# Fitting a helical minibinder to a death-on-curing family toxin

The chemical problem at this site is a mixed surface: hydrophobic and aromatic side chains lie along the target's helices, with both acidic and basic groups close by. A binder has to present a face compatible with all of them at once. The target is a type II toxin-antitoxin system death-on-curing family toxin from Actinomycetota, or possibly one domain of it, and the binder is a 93-residue minibinder. All structures here are models, so every effect on binding is a prediction rather than a measurement.

Target sequence: MTEYLTLKQLITIACRVTASAEPPVRDWGLLESALARPQANIFGADAYPTVHEKVAALMHSLARNHALIDGNKRLAFMAAYMMYSLNGYELDPPSVDDGEEFVLAVARGDHEVPEIAKVLATWAAPFG

Starting binder: SLREVLRAIAAEIARAAARRGFNTSDDSEEMRIFIVFAGPKIIAAELNLLRLAEDETLSDAAKIDRAIRILEPLRRFEPEKHREYVGRVEAMR

Here is the predicted structure of the unmutated complex.
Amino acid sequence: MTEYLTLKQLITIACRVTASAEPPVRDWGLLESALARPQANIFGADAYPTVHEKVAALMHSLARNHALIDGNKRLAFMAAYMMYSLNGYELDPPSVDDGEEFVLAVARGDHEVPEIAKVLATWAAPFG
Amino acid sequence: SLREVLRAIAAEIARAAARRGFNTSDDSEEMRIFIVFAGPKIIAAELNLLRLAEDETLSDAAKIDRAIRILEPLRRFEPEKHREYVGRVEAMR
């Protein structure tokens, strides 16, 4: 069974990545929409069937929907890492440069969810 | 209690993270390393320990084993803290 981030967890991540005591939220609706996306249903079936597609959907929305005043890219990557961690994976990019370049590309709109999921699947390793 | 030990360690992890580099700008090398490498491991350890502390389905022995696994990613960049935290968790066995 897939484990999902809660709003409380996402808010904590937002505070941590922006070094703020208060979450720097511009639009609460967009934050909640991103959280709901991994569980999206189309005609009675999961829109994002695999854990990789679910994390990719979360990351795509957070990186692009501008829910925070600042730190949206940091939030997107941290939320992806945390969601994998809840589900028994460690997300481990090959280098700092690869991780950063990928987050920037997602934020620019260079990749759709299926492409994001493929990259994440190569970086996510099950816990030993 | 094990719950209290897990919550205390999570709080210590959170405080240590706040002191290390959350004041750096978005473009700094420190922030790049934090986003991709160190920060996710620190934040995940904090949040996973808090979730584990509140779990009512696992035995204490299973929680201890799980907490040791949760702490493993810290070994590489916080080896002294990792050793201290694991020691406190093991002491609850």

The starting binder meets the target mainly through its second helix. Each trial mutates the best design so far and is compared with it.

## Trial 1: Phe22→Asp + Ile33→Trp

The Phe22→Asp + Ile33→Trp variant is predicted to bind less strongly than the starting design. Binder Phe22, in a loop, rests against target Arg16, whereas aspartate makes no lasting contact despite its complementary charge. On binder helix 2, tryptophan at 33 only grazes target Val96, as isoleucine does. The cost could come from the lost ring, the added bulk or their combination, and neither mutation is kept.

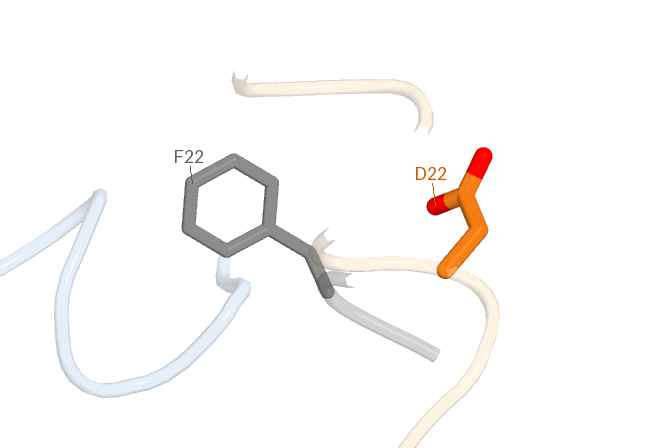
Phe22→Asp, with the old binder laid onto the new pose, the old side chain gray and the new one orange; target residues, blue in close-ups, are too distant to be drawn here. In every panel, a dashed line is a polar contact in that particular model; some don't hold up in repeat predictions, and the text doesn't count them.

## Trial 2: Lys41→His + Pro73→His

Compared with the best design so far, the binder carrying Lys41→His + Pro73→His shows a large loss of predicted affinity. Binder Lys41, on helix 2, lies against target Tyr81 and forms a salt bridge with target Glu90, which binder Pro73 just reaches from helix 3. Histidine is shorter than lysine and mostly neutral, so it may replace that bridge poorly. The variant cannot be placed reliably on the target, however, and the pair is dropped with the cause unresolved.

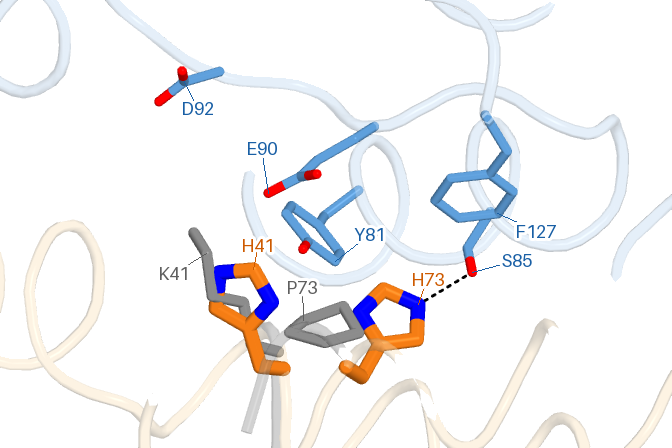
Lys41→His + Pro73→His, with target Tyr81, Ser85, Glu90, Asp92 and Phe127.

## Trial 3: Leu47→His

Predicted binding after Leu47→His is much weaker. Binder Leu47, on helix 2, nestles against target Thr12, Ile13 and Met82, and with histidine there the model finds no dependable binding arrangement. A polar ring probably pays to shed its water against this largely nonpolar patch and gets little back. Leucine stays.

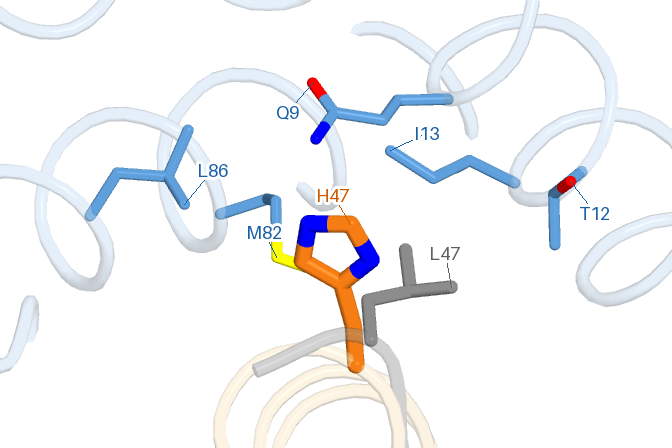
Leu47→His, with target Gln9, Thr12, Ile13, Met82 and Leu86.

## Trial 4: Phe22→Asp + Arg51→Pro

For this binder, Phe22→Asp + Arg51→Pro is predicted to be roughly neutral for binding. Binder residue 22 trades its contact with target Arg16 for a faint one with target Ala19. On binder helix 2, proline gives up Arg51's salt bridge to target Glu3 and its contact with target Leu86. The contacts do not explain why this costs so little, though the result suggests these interactions are dispensable here. The pair is not carried forward.

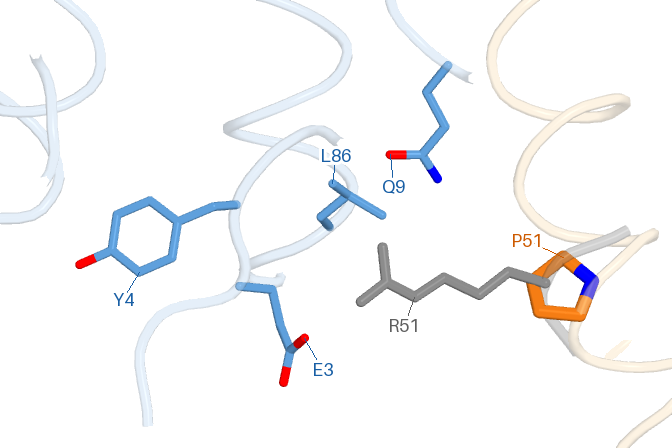
Arg51→Pro, with target Glu3, Tyr4, Gln9 and Leu86.

## Trial 5: Arg32→Ile + Lys41→Arg

Arg32→Ile + Lys41→Arg produces looser modelled binding than the best design so far. Binder Arg32, on helix 2, lies along target Val96 and Glu100 and pairs its charge with target Asp97 and Glu100. Isoleucine retains only the Val96 contact. Binder Arg41 bridges to target Glu90 and Asp92 but loses lysine's contact with target Tyr81. Removing the charge at 32 is a plausible cause, although it is not tested alone. The pair is rejected.

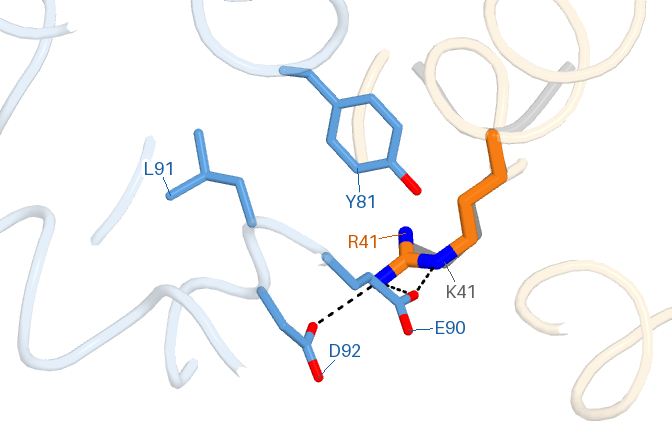
Lys41→Arg, with target Tyr81, Glu90, Leu91 and Asp92.

## Trial 6: Glu46→Trp

The Glu46→Trp variant's engagement with the target is expected to fade sharply. Binder Glu46, on helix 2, forms a salt bridge with target Arg16, while the mutant complex is too uncertain to read. Tryptophan removes the negative charge and adds a large ring, either of which could be responsible. Glutamate is retained.

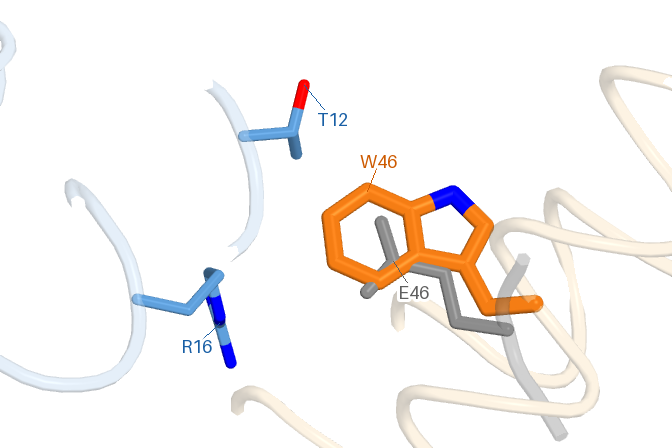
Glu46→Trp, with target Thr12 and Arg16.

## Trial 7: Met31→Tyr

The Met31→Tyr variant is predicted to bind about as strongly as the best design so far. Binder Met31, on helix 2, has no consistent contact with the target, and tyrosine only brushes target Arg74. So glancing a touch presumably buries too little surface to matter, and the mutation is not adopted.

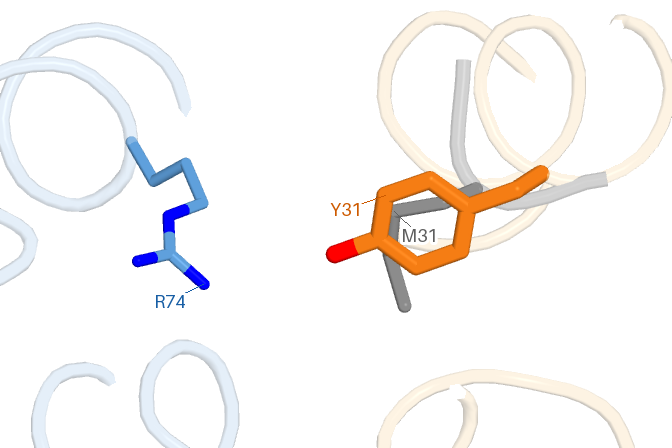
Met31→Tyr near target Arg74, with the old binder laid onto the new pose.

## Trial 8: Pro40→Phe + Glu46→Leu

Against the best design so far, the binder carrying Pro40→Phe + Glu46→Leu shows a steep drop in computed affinity. Binder Pro40, on helix 2, tucks against target Phe77, Met78 and Tyr81, where phenylalanine may be too large. Leucine at binder position 46 cannot form the salt bridge to target Arg16. No trustworthy complex emerges, so either mutation or both could be at fault, and both are discarded.

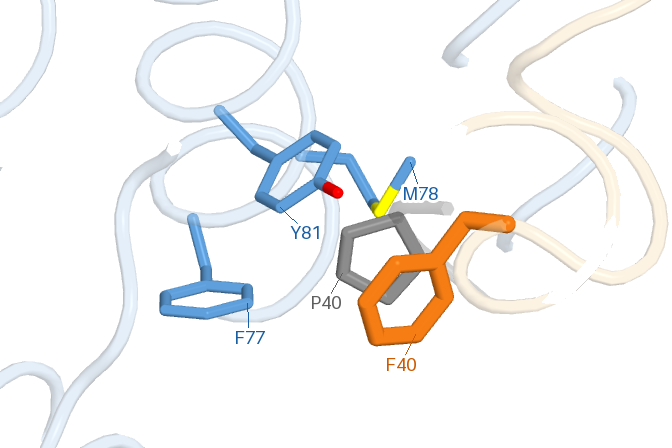
Pro40→Phe, with target Phe77, Met78 and Tyr81.

## Trial 9: Ile43→Arg

Modelled binding after Ile43→Arg is far weaker. Binder Ile43, on helix 2, presses against target Arg16 and Met78, and the variant has no well-defined position on the target. Arginine would put a positive charge beside that of target Arg16 and replace a compact hydrophobic contact, so repulsion and charge burial are reasonable suspects. Isoleucine stays.

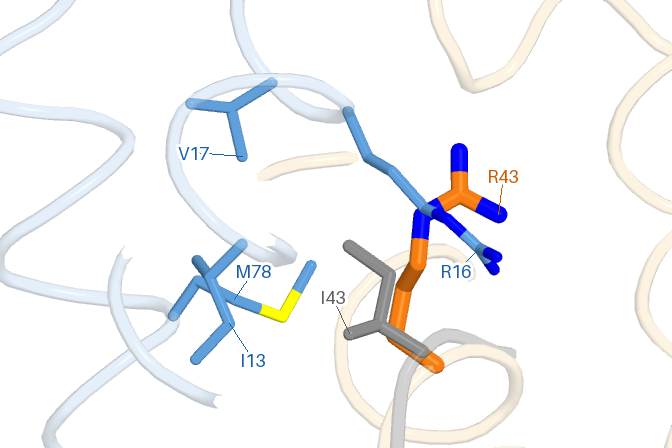
Ile43→Arg, with target Ile13, Arg16, Val17 and Met78.

## Trial 10: Ala44→Met + Leu47→Phe

For this binder, Ala44→Met + Leu47→Phe is predicted to hinder binding. On binder helix 2, Ala44 sits against target Tyr81, and Leu47 against target Thr12, Ile13 and Met82. Both replacements are hydrophobic but larger, which suggests crowding. The new contacts cannot be assigned with confidence, nor the loss to one mutation, and neither is kept.

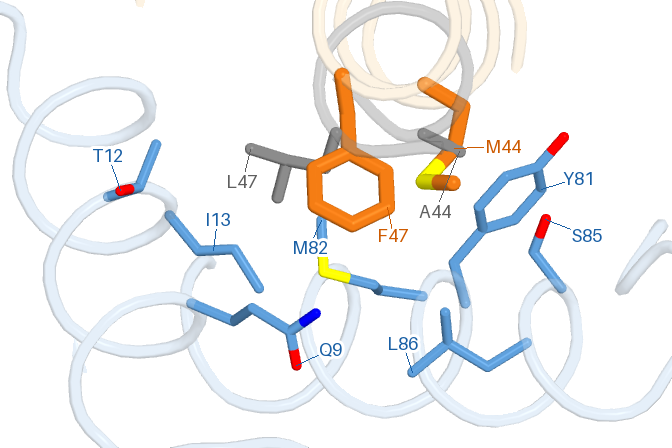
Ala44→Met + Leu47→Phe, with target residues including Thr12, Ile13, Tyr81 and Met82.

## Trial 11: Lys41→Pro

Lys41→Pro produces predicted binding roughly equivalent to that of the best design so far. Proline keeps the contact with target Tyr81 but cannot pair with target Glu90, which forms a salt bridge with binder Arg76 instead. That handover may explain why losing the lysine is tolerated. With no clear gain, the starting design remains the best so far.

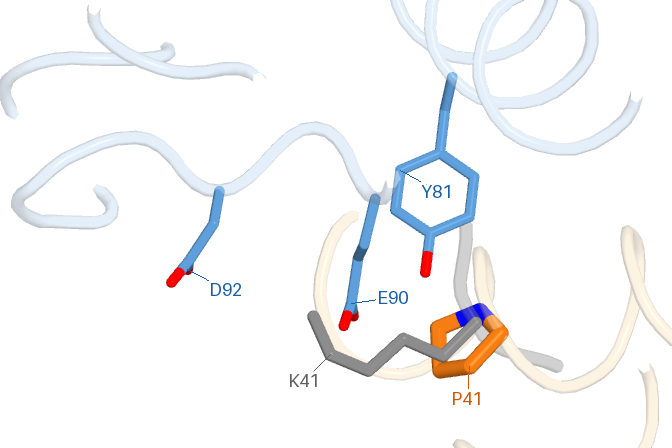
Lys41→Pro, with target Tyr81, Glu90 and Asp92.

## Trial 12: Ala17→Ile

The Ala17→Ile variant's engagement with the target is expected to intensify greatly. Binder Ala17, on helix 1, makes no sustained contact, while isoleucine reaches target Arg16. Arginine has a hydrocarbon stretch below its charged tip, which a branched nonpolar side chain can cover. Elsewhere, binder Phe37 gains a contact with target Pro93, so better overall seating may contribute. Ile17 is carried forward.

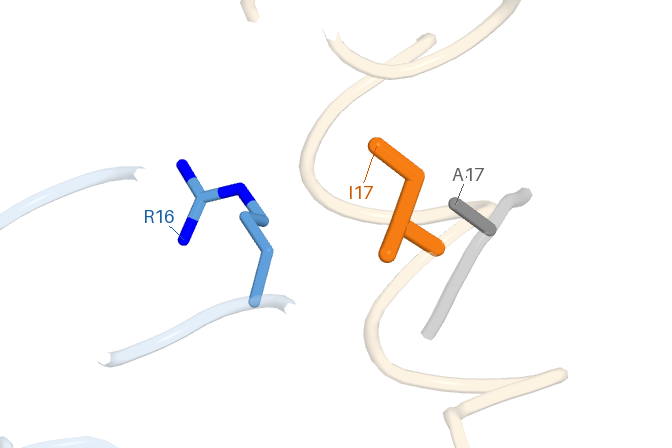
Ala17→Ile, with target Arg16.

## Trial 13: Lys41→Arg

The Lys41→Arg variant is predicted to bind more strongly than the best design so far. In the Ile17 background, binder Lys41 already touches target Tyr81 and bridges to target Glu90 and Asp92. Arginine keeps all of this and also lies against Glu90, perhaps helped by its broad, flat end. Binder Arg76 gains a salt bridge to target Asp92, while binder Ile33 loses contact with target Val96.

Arg41 is kept. This points toward Arg32→Ile as the liability in trial 5, although the backgrounds differ.

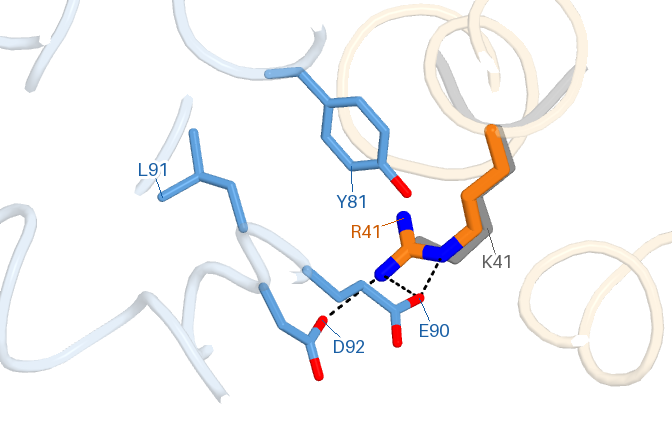
Lys41→Arg, with target Tyr81, Glu90, Leu91 and Asp92.

## Trial 14: Ile42→Met + Lys81→Leu

Compared with the best design so far, the binder carrying Ile42→Met + Lys81→Leu shows a gain in predicted affinity. Neither binder position, 42 on helix 2 or 81 on helix 4, consistently touches the target before or after, and binder Ile35 loses its contact with target Arg74. The contacts therefore do not explain the gain, though an effect on the binder's own fold is possible. Both mutations are carried forward, with neither credited alone.

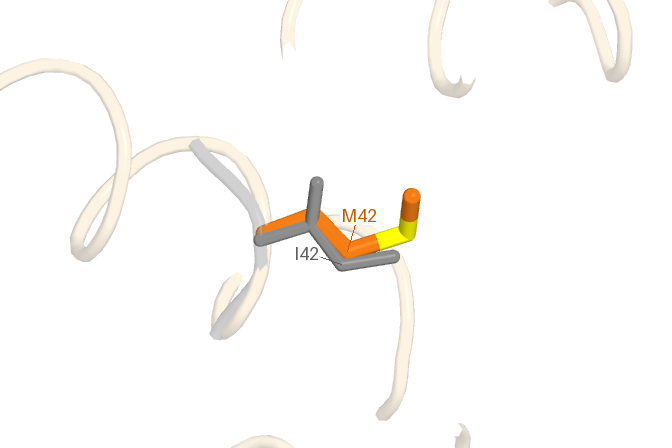
Ile42→Met, with no target residue near enough to be drawn.

## Trial 15: Arg51→Ser

Computed binding after Arg51→Ser is about the same. Binder Arg51 pairs with target Glu3 and leans on target Leu86, whereas the short serine merely skims target Gln9. As in trial 4, the salt bridge seems to add little, perhaps because water satisfies these charges nearly as well. The mutation is not kept.

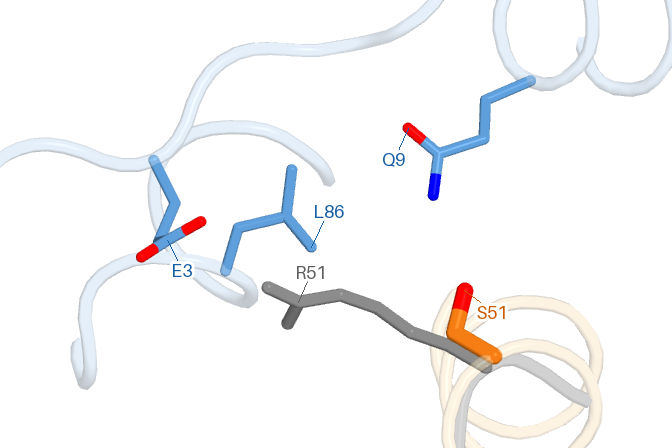
Arg51→Ser, with target Glu3, Gln9 and Leu86.

## Trial 16: Pro40→Leu

For this binder, Pro40→Leu is predicted to hinder binding severely. Leucine still meets target Phe77 and Met78 but loses target Tyr81. Further away, binder Ile17 and Phe22 come off target Arg16, Phe22 also leaves target Val17, and binder Arg32 approaches the like charge of target Arg74. A new hydrogen bond from binder Arg51 to the backbone of target Tyr4 does not compensate. The larger side chain probably disturbs how the whole helix sits, and proline stays.

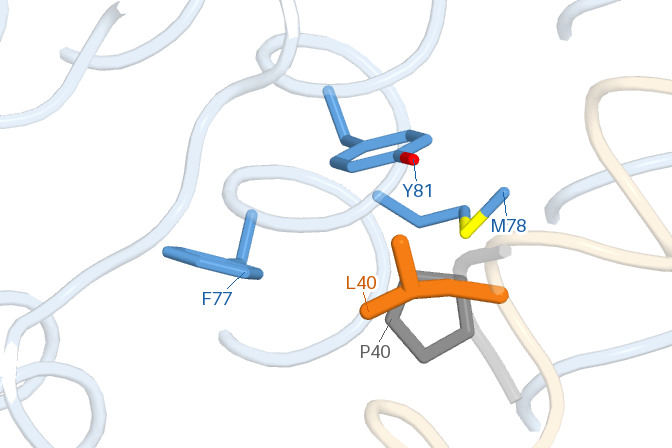
Pro40→Leu, with target Phe77, Met78 and Tyr81.

## Trial 17: Arg41→Ala + Glu46→Asp

Arg41→Ala + Glu46→Asp produces looser predicted binding than the best design so far. Binder Ala41 loses the salt bridges to target Glu90 and Asp92 and scarcely reaches target Tyr81, while binder Asp46 still pairs with target Arg16. Binder Phe22 and Pro73 also lose contact with target Arg16 and Phe127, respectively. Truncating residue 41 looks the likelier cause, but the shorter acid may contribute. Neither is adopted.

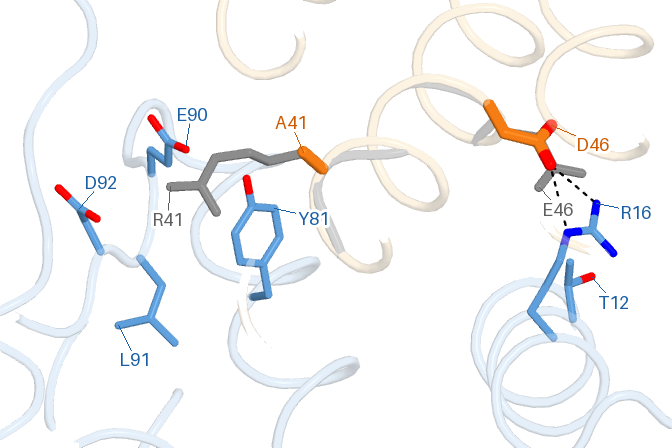
Arg41→Ala + Glu46→Asp, with target residues including Arg16, Tyr81, Glu90 and Asp92.

## Trial 18: Arg41→Tyr

The Arg41→Tyr variant's hold on the target is expected to weaken greatly. Tyrosine maintains contact with target Tyr81 but forfeits the salt bridges to target Glu90 and Asp92. Unlike in trial 11, no replacement bridge appears, and a bulky neutral ring may suit this acidic patch poorly. Arginine is retained.

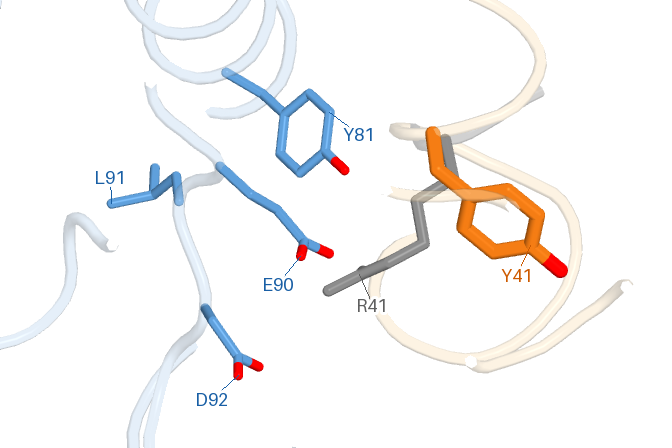
Arg41→Tyr, with target Tyr81, Glu90, Leu91 and Asp92.

## Trial 19: Phe37→Pro

The Phe37→Pro variant is predicted to bind far less strongly than the best design so far. Binder Phe37, on helix 2, covers target Pro93, Ser95 and Val96, and proline holds none of these contacts. The binder shifts: its Phe22 leaves target Arg16 and Val17, its Thr24 leaves target Arg74, and its Arg51 gains a hydrogen bond to the backbone of target Tyr4. Loss of the ring and distortion of the helix are both plausible causes. Phenylalanine stays.

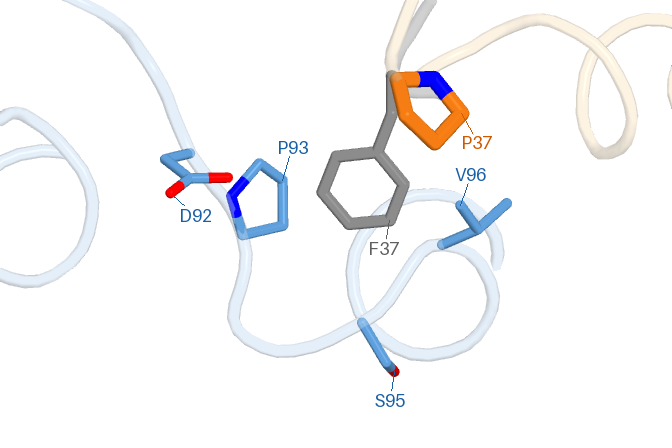
Phe37→Pro, with target Asp92, Pro93, Ser95 and Val96.

## The resulting design

The best design overall carries Ala17→Ile + Lys41→Arg + Ile42→Met + Lys81→Leu. It is predicted to bind far better than the start, and its interface is modelled with confidence.

Final binder: SLREVLRAIAAEIARAIARRGFNTSDDSEEMRIFIVFAGPRMIAAELNLLRLAEDETLSDAAKIDRAIRILEPLRRFEPELHREYVGRVEAMR

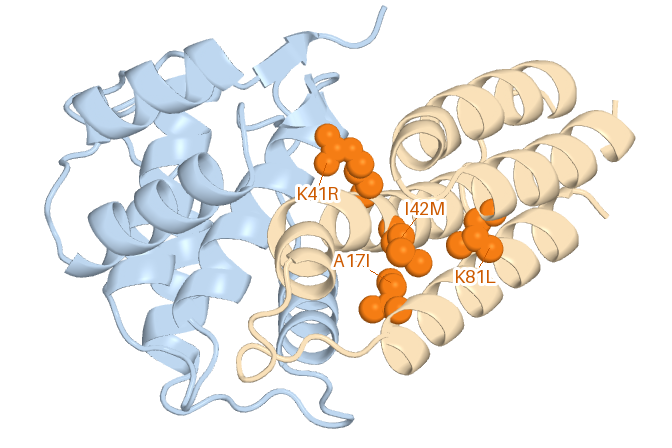
The whole final complex, with the target pale blue, the binder pale orange and the side chains that differ from the start as orange spheres.

## What this target wants from a binder

The predictions favor a helix with closely fitted nonpolar side chains at its center. Binder Pro40 meets target Phe77, Met78 and Tyr81; binder Ile43 meets target Arg16 and Met78; and binder Leu47 meets target Thr12, Ile13 and Met82. Binder Phe37 extends this surface over target Pro93, Ser95 and Val96. A small residue at binder position 44 may also matter, though it changes only in a pair.

Around that center, the models favor matching charges. Target Arg16 is best served by an acid at binder position 46 plus hydrophobic cover from binder Ile17. Target Glu90 and Asp92 favor arginine at binder position 41, backed by binder Arg76, and target Asp97 and Glu100 probably favor binder Arg32. Binder positions 31 and 51 appear tolerant, while binder Met42 and Leu81 are favored as a pair without steady target contact.

The predictions argue against polar or charged groups at binder positions 43 and 47, extra bulk at 40, tyrosine at 41, tryptophan at 46 and proline at 37.